The site on the DUF6883 domain-containing protein from Methylobacterium posed a mixed chemical problem: a binder had to cover nonpolar side chains, satisfy exposed backbone along a strand, and accommodate nearby charges of both signs. The binder was a nanobody, numbered here sequentially like the target. All structures and binding outcomes were computed by a predictive model, not measured.

Target: MNPAKIVGYLLNLHHALGGPKAQFFLAFGFSVSDPETLGRAILDHAVPDHFAGRVVGKAGDIRLVYAGPIRTPDGRNPRIRTVWLAEAHNTARFITAYPDR

Starting nanobody: QVQLQESGGGLVQPGGSLRLSCAASGLTDGIIYQGWFRQAPGKEREFVAMIKRSTGSTDYADSVKGRFTISRDNGKNTVYLQMDSLKPEDTAVYYCAASYAIVSPDGGMYRKISWGQGTQVTVSS

Here is the predicted structure of the unmutated complex.
């Protein structure tokens, strides 16, 4: 994965999550100096075993929800939810991630 | 784009075995996992098995645990599904799938699923 594109992705992740959610991931050992680790962990979280369902958003959009442990650098692997916007051609855009508990 | 080619389906008696293959080609460097789904007539497509690209770790649907084994070819983008102790309820079209990451110019993180064309597995006496 290209490092410059990962940095751009993580800027959008921080923007989409807001400050308190970014602080959650930092507390589990993710670092702004290694943005690839968070991006990979989020991608690896959205696997079939974690699929929790589809929800319809207020604009009629379809959101795919995954729930389960995320691999963290400190090894605590907390349960989180990741939410993805379903788009055409079997594509989904990352929206947000937050603690499940 | 990632293209998938599956093979190895067929007709088998209950208790028999089949081995499915799935070869990935194209832009394979972003693959997160490869796996198998199946769809019986009148049912939704359901997860069967997957193998993560980065770690080789595997996961299975409860209905196939202990009977099916997913594996991959070393150095190639080919995964296999060994299906043992087949039952009539395993009858379905089996689809290979690959999930892979796309990072767009706008900085958004996307994931996409590519599907094979499907291979028929029929378990009948």
């Amino acid at each position: 994965m290209n490092p410059a594109k990962i940095v751009g992705y993580l800027l959008n992740l921080h923007h989409a999550l807001g400050g308190p959610k970014a602080q959650f991931f930092l507390a589990f050992g993710f670092s702004v100096s290694d943005p690839e680790t968070l991006g990979r962990a989020i991608l690896d979280h959205a696997v079939p075993d974690h699929f929790a369902g589809r929800v319809v958003g207020k604009a009629g959009d379809i959101r795919l929800v995954y729930a389960g442990p995320i691999r963290t650098p400190d090894g605590r692997n907390p349960r989180i939810r990741t939410v993805w916007l379903a788009e055409a051609h079997n594509t989904a855009r990352f929206i947000t991630a937050y603690p499940d508990r | 784009q990632v293209q998938l080619q599956e093979s190895g389906g067929g007709l088998v008696q209950p208790g028999g075995s089949l081995r499915l293959s799935c070869a990935a080609s194209g832009l394979t460097d972003g693959i997160i996992y490869q796996g198998w789904f199946r769809q019986a007539p009148g049912k939704e497509r359901e997860f069967v098995a997957m193998i993560k690209r980065s770690t080789g770790s595997t996961d299975y649907a409860d209905s196939v645990k202990g009977r099916f084994t997913i594996s991959r070819d070393n150095g190639k983008n080919t995964v296999y599904l060994q299906m043992d102790s087949l039952k009539p309820e395993d009858t379905a079209v089996y689809y290979c799938a690959a999930s892979y990451a796309i990072v767009s110019p706008d900085g958004g993180m996307y994931r996409k699923i590519s599907w094979g064309q499907g291979t028929q597995v029929t378990v009948s006496s």

At the start, CDR3 residues M109, R111 and I113 formed backbone hydrogen bonds with target F94, A92 and N90, respectively. Binder Y33, F47 and M50 covered the target's V47/P48 patch. Each step was made on, and compared with, the best design so far, called the parent.

Step 1, D59S+K112G, was predicted to impair binding. Binder S59 replaced a like-charge pairing with a hydrogen bond to target D49, but G112 gave up the packing against target H89, and binder R111 lost touch with target Y66. A flexible glycine may have unsettled its neighbours.

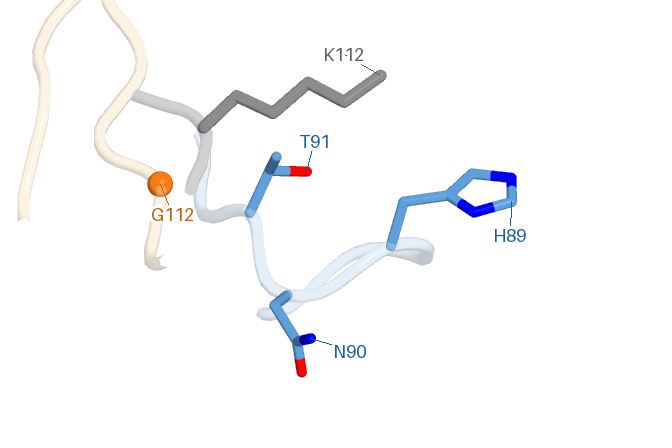
K112G is shown near target H89, N90 and T91, with the old side chain gray, the new residue orange and the target blue. Here and below, any dashes link polar atoms that lie close in one sampled model; the text counts only contacts that most of the models share.

Step 2, S54R+D59L, left predicted binding about the same, so the parent stayed. Binder R54 formed a salt bridge with target D44 but approached the positive target R40. L59 removed an acid beside target D49, while binder D106 lost its salt bridge to target R93. Gains and losses may have cancelled.

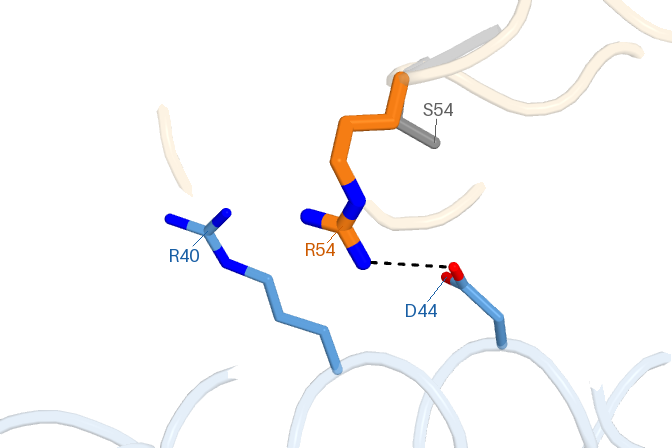
S54R is shown with target R40 and D44.

Step 3, D106N+G107P+R111N, was expected to give a far weaker binder. The model could not place it reliably, so its contacts were unknown. In the parent, G107 had hydrogen-bonded to target Y9 and N12, and R111 had reached target A46, Y66, W84 and A92. Proline's missing backbone NH or asparagine's short reach could have mattered.

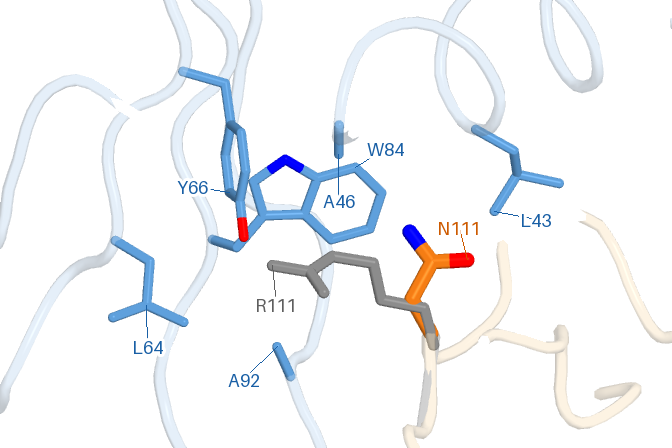
R111N is laid onto the parent's pose, among target A46, Y66, W84 and A92.

Step 4, D59N+A101W+G108S, produced a much poorer predicted binder. W101 added target M1, K5 and Y9 to alanine's contact with target L43, while N59 and S108 hydrogen-bonded to target D49 and R93, respectively. However, binder M109 and R111 both lost some packing, suggesting that the new contacts disturbed the seating of CDR3.

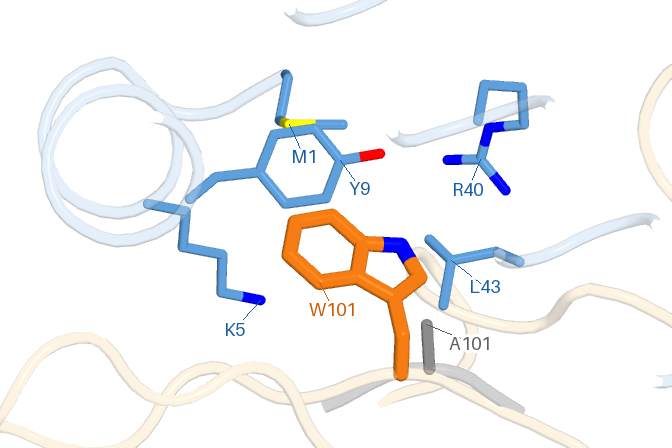
A101W is shown with target M1, K5, Y9 and L43.

Step 5, G108S+K112R, made little difference to predicted binding and was not kept. Binder S108 only grazed target R93, and R112 traded packing on target H89 for a hydrogen bond to T91. The polar links from binder D106 and Y110 to target R93 disappeared, which suggested they were dispensable.

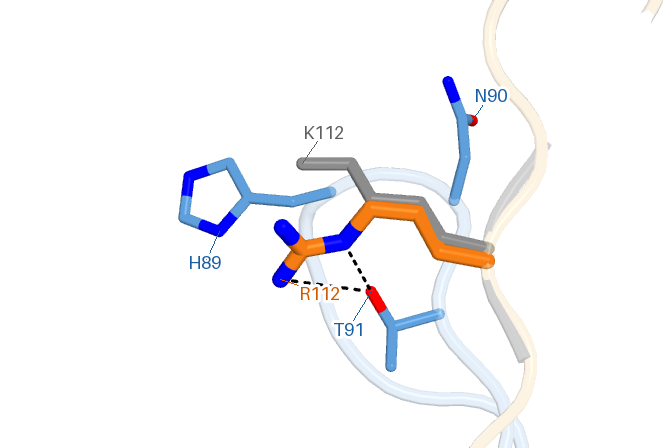
K112R is shown beside target H89, N90 and T91.

Step 6, T55V+D59Q+Y110M, was predicted to bind about as well as the parent, which remained. Binder V55 stayed marginal, and Q59 still lay against target D49. M110 kept tyrosine's packing on target R93 without its hydrogen bond, and binder S104 supplied one instead.

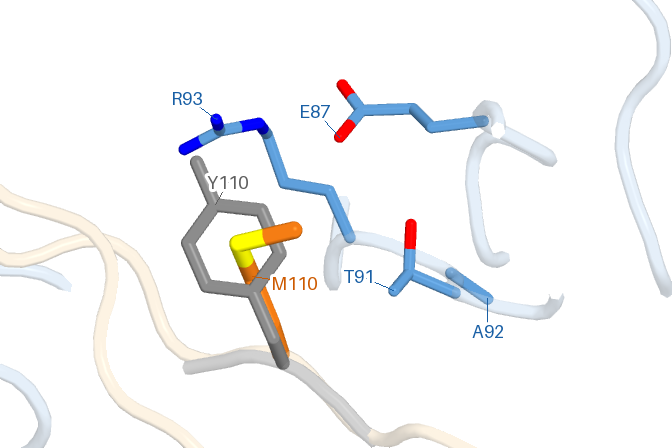
Y110M is shown with target E87, T91 and R93.

Step 7, Y33W+G108S+K112R, was roughly neutral for predicted binding and was set aside. The larger ring of binder W33 covered target V47 and P48 as tyrosine had. Binder S108 now rested against target R93, whose polar links to D106 and Y110 were again lost.

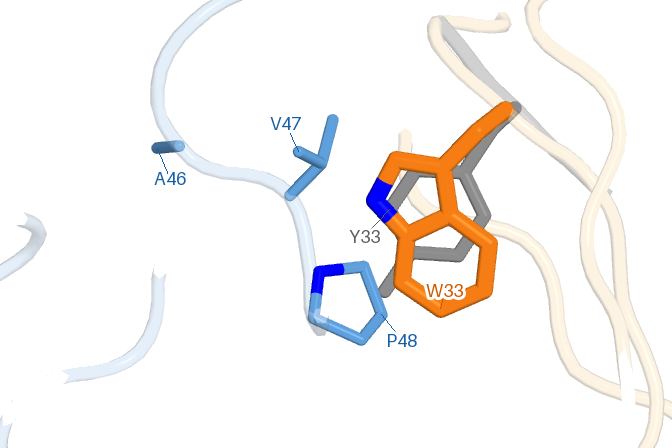
Y33W is shown with target A46, V47 and P48.

Step 8, Y33W+M109L, was predicted to improve binding and became the parent. Binder L109 kept methionine's backbone bond and its contacts with target I42, L43 and F94, while exchanging target Y9 for M1 and I6. Branched leucine may have fitted this nonpolar hollow better. W33 kept the same partners and had appeared in a neutral step, which pointed toward leucine, although neither change was tested alone.

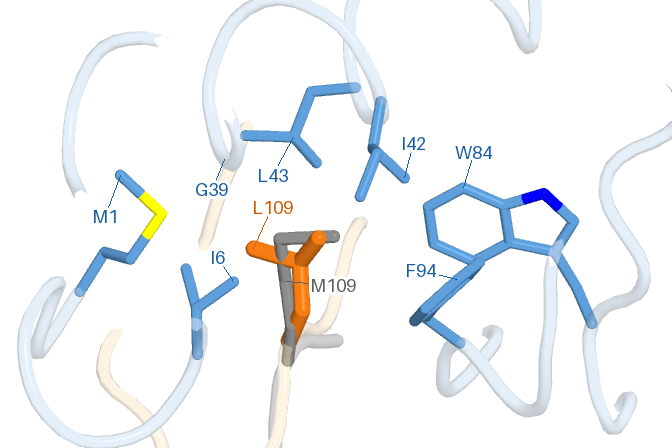
M109L is shown among target M1, I6, I42, L43 and F94.

Step 9, S54R+G107E+R111Q, was predicted to bind more weakly. Binder R54 again sat between target D44 and R40, and E107 found no lasting partner. Q111 retained target W84 and the backbone bond, but lost arginine's hydrogen bond to target Y66 and its packing on A92, plausibly because glutamine was too short.

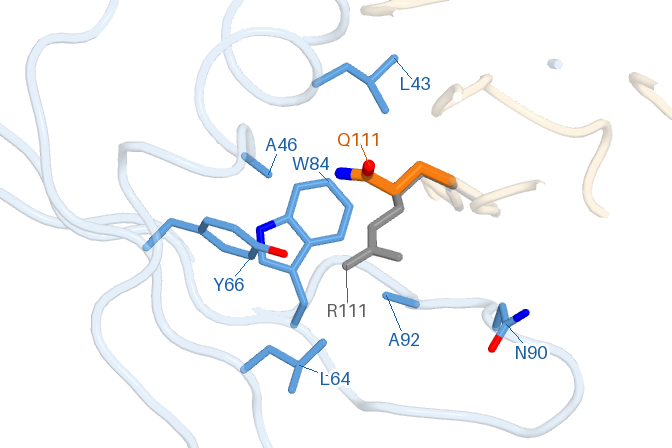
R111Q is shown with target Y66, W84 and A92.

Step 10, T55R+R111Y+I113E, was predicted to bind more tightly and was carried forward as the parent. Binder Y111 kept arginine's contacts, including the hydrogen bond to target Y66, and added packing on target A46 and Y66. An aromatic ring probably suited this largely nonpolar pocket. E113 preserved the backbone pairing with target N90, R55 lay against target R71 despite their like charges, and binder K52 gained a salt bridge to target D49. The changes' separate contributions could not be resolved.

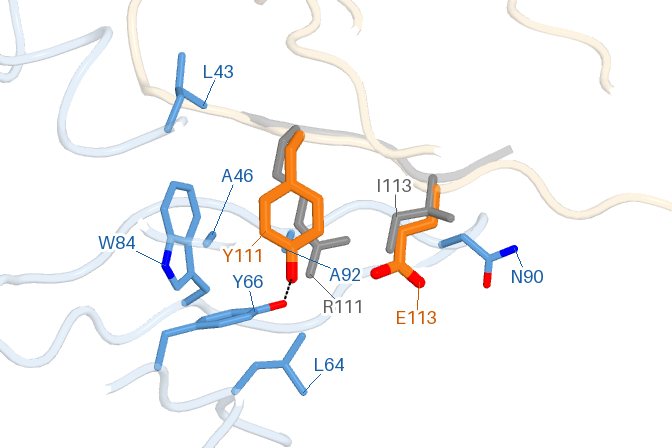
R111Y+I113E is shown with target A46, Y66, W84, N90 and A92.

Step 11, P105M+Y111W+E113L, gave a comparable predicted binder and did not replace the parent. W111 lacked the hydrogen bond to target Y66 but kept the packing and extended it to target L43 and L64, so filling the pocket may have mattered more than that bond. Binder L113 maintained the backbone pairing, and M105, like proline, had no stable contact.

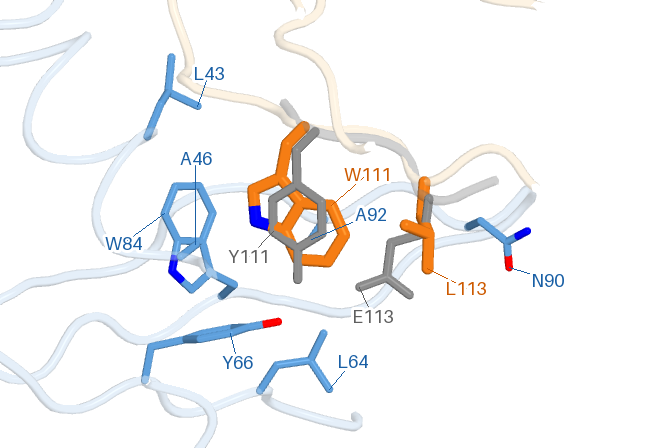
Y111W+E113L is shown with target L43, L64, Y66, W84 and N90.

Step 12, R55T+Y111V, was expected to yield a weaker binder. V111 kept the backbone bond but packed only against target W84, presumably leaving the pocket underfilled. Binder T55 scarcely reached target R71, and the bridge from binder K52 to target D49 was lost.

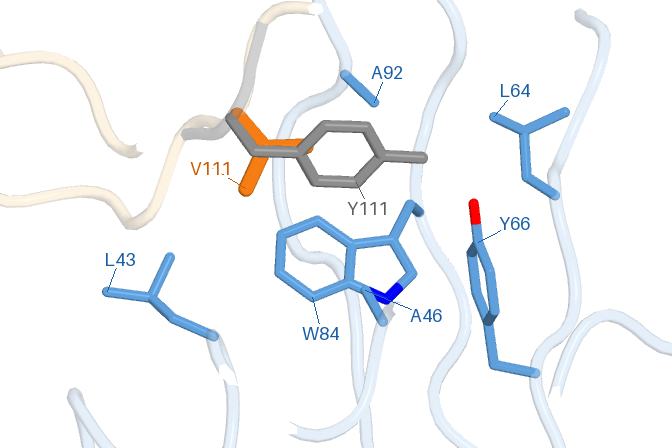
Y111V is shown among target A46, Y66, W84 and A92.

Step 13, P105W+L109I+Y111H, was predicted to impair binding severely. The nanobody shifted: I109 left the hollow by target F94 for the pocket that Y111 had occupied, and H111 moved to target V7 and L10. Binder W105 made no persistent contact. Which change caused the slip was unclear.

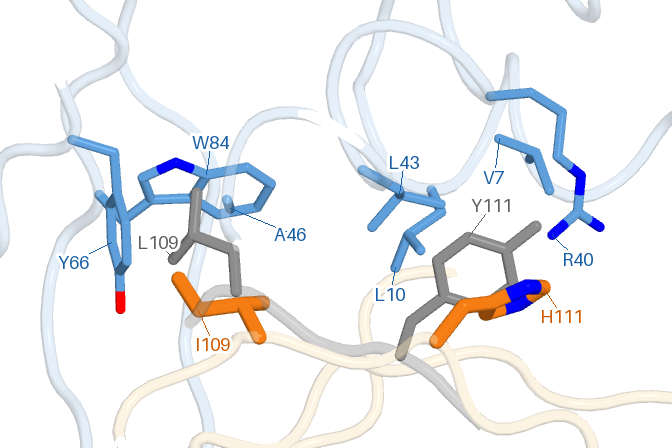
L109I+Y111H is shown with the parent laid onto the new pose, near target V7, L10, Y66 and W84.

Step 14, Y111V+E113I, gave a poorer predicted binder. Binder I113 still paired with target N90, whereas V111 again lost the packing on target A46, Y66 and A92. R55 was retained this time, making valine the likelier common cause here and in step 12.

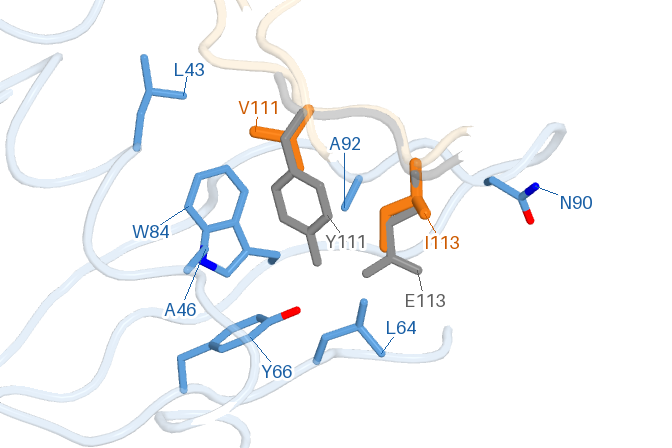
Y111V+E113I is shown with target Y66, W84, N90 and A92.

Step 15, G108R+Y111L, was predicted to bind far more weakly. Binder L111 touched target L43 and W84 but not Y66, and R108 brought a positive charge against target R93. Between them, binder L109 lost its packing on target G39, I42 and L43. Either change might have dislodged it.

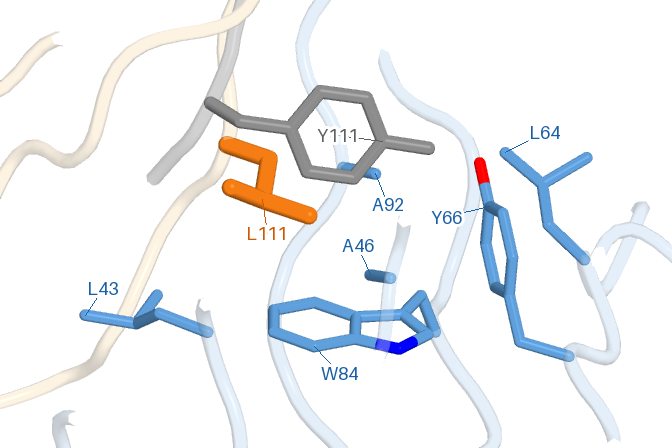
Y111L is shown with target L43, Y66 and W84.

Step 16, D59R+G107F+Y110E, was expected to make a much weaker binder. The pose moved, and none of the new side chains held a contact, although R59 and E110 might have seemed complementary to target D49 and R93. Binder Y110's packing on R93 was gone. Replacing G107 may have restricted the loop, but the contacts did not establish a cause.

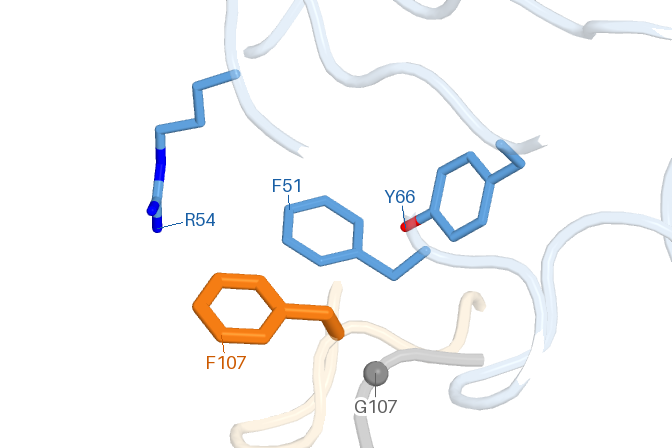
G107F is shown with the parent laid onto the new pose, near target F51, R54 and Y66.

Step 17, W33Y+S104T+Y111V, was predicted to impair binding greatly. Binder Y33 still covered target V47 and P48, and T104 had no steady partner. V111 again packed only on target W84, while binder L109 lost target G39 and I42. The contacts did not fully explain why this fared worse than the earlier valine variants.

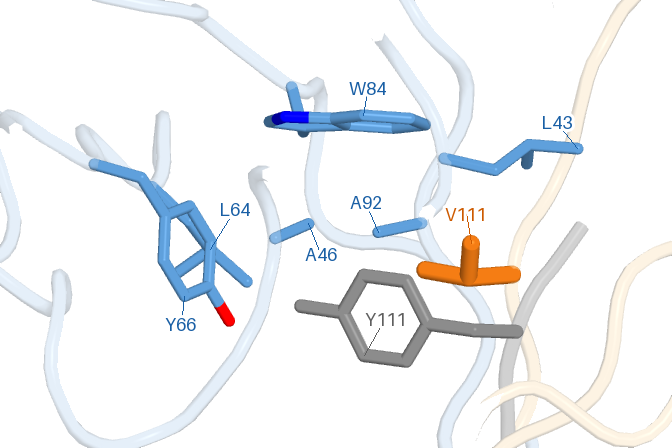
Y111V is shown with target L43, A46, Y66 and W84.

Step 18, A101Y+G107W+K112Y, resulted in a far poorer predicted binder. No reliable pose emerged. In the parent, A101 had rested on target L43, G107 had brushed the target's N-terminus, and K112 had lain against target H89. The added rings may have crowded the interface.

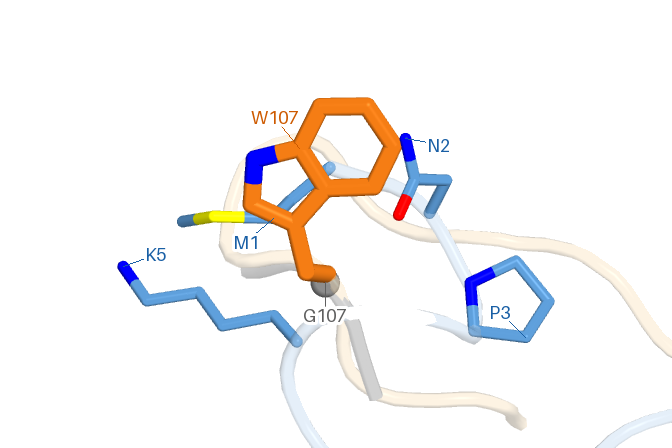
G107W is laid onto the parent's pose, beside target M1, N2, P3 and K5.

The best design was that of step 10. It carried Y33W+T55R+M109L+R111Y+I113E and was predicted to bind far more tightly than the starting nanobody, with a confidently modelled interface.

Final nanobody: QVQLQESGGGLVQPGGSLRLSCAASGLTDGIIWQGWFRQAPGKEREFVAMIKRSRGSTDYADSVKGRFTISRDNGKNTVYLQMDSLKPEDTAVYYCAASYAIVSPDGGLYYKESWGQGTQVTVSS

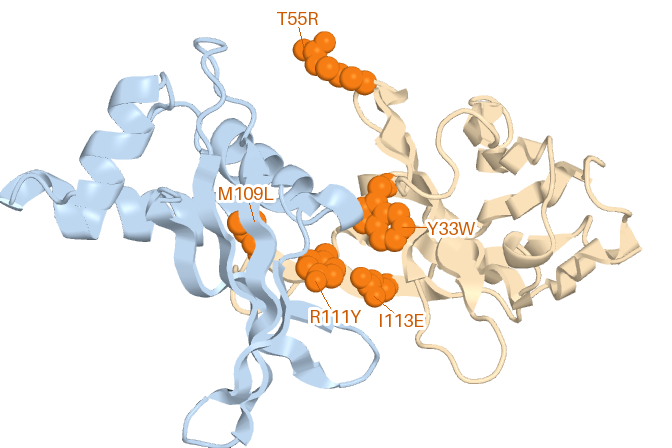
The final complex is shown with the target pale blue, the binder pale orange and the side chains changed from the start as orange spheres.

The predictions favored a CDR3 whose backbone at 109, 111 and 113 paired with target F94, A92 and N90. Binder position 109 appeared to need an aliphatic side chain, leucine in the best design, against target I42, L43 and F94. Position 111 was best served by a large aromatic, tyrosine or tryptophan, spanning target A46, Y66, W84 and A92. Position 113 accepted acidic or aliphatic residues, and an aromatic at binder 33 covered target V47 and P48. Adjusting charge at binder 54 and 59 brought no clear predicted gain. The changes to avoid, though all were seen only in combinations, were smaller side chains at 111, bulky rings at 101, and replacement of the glycine at 107.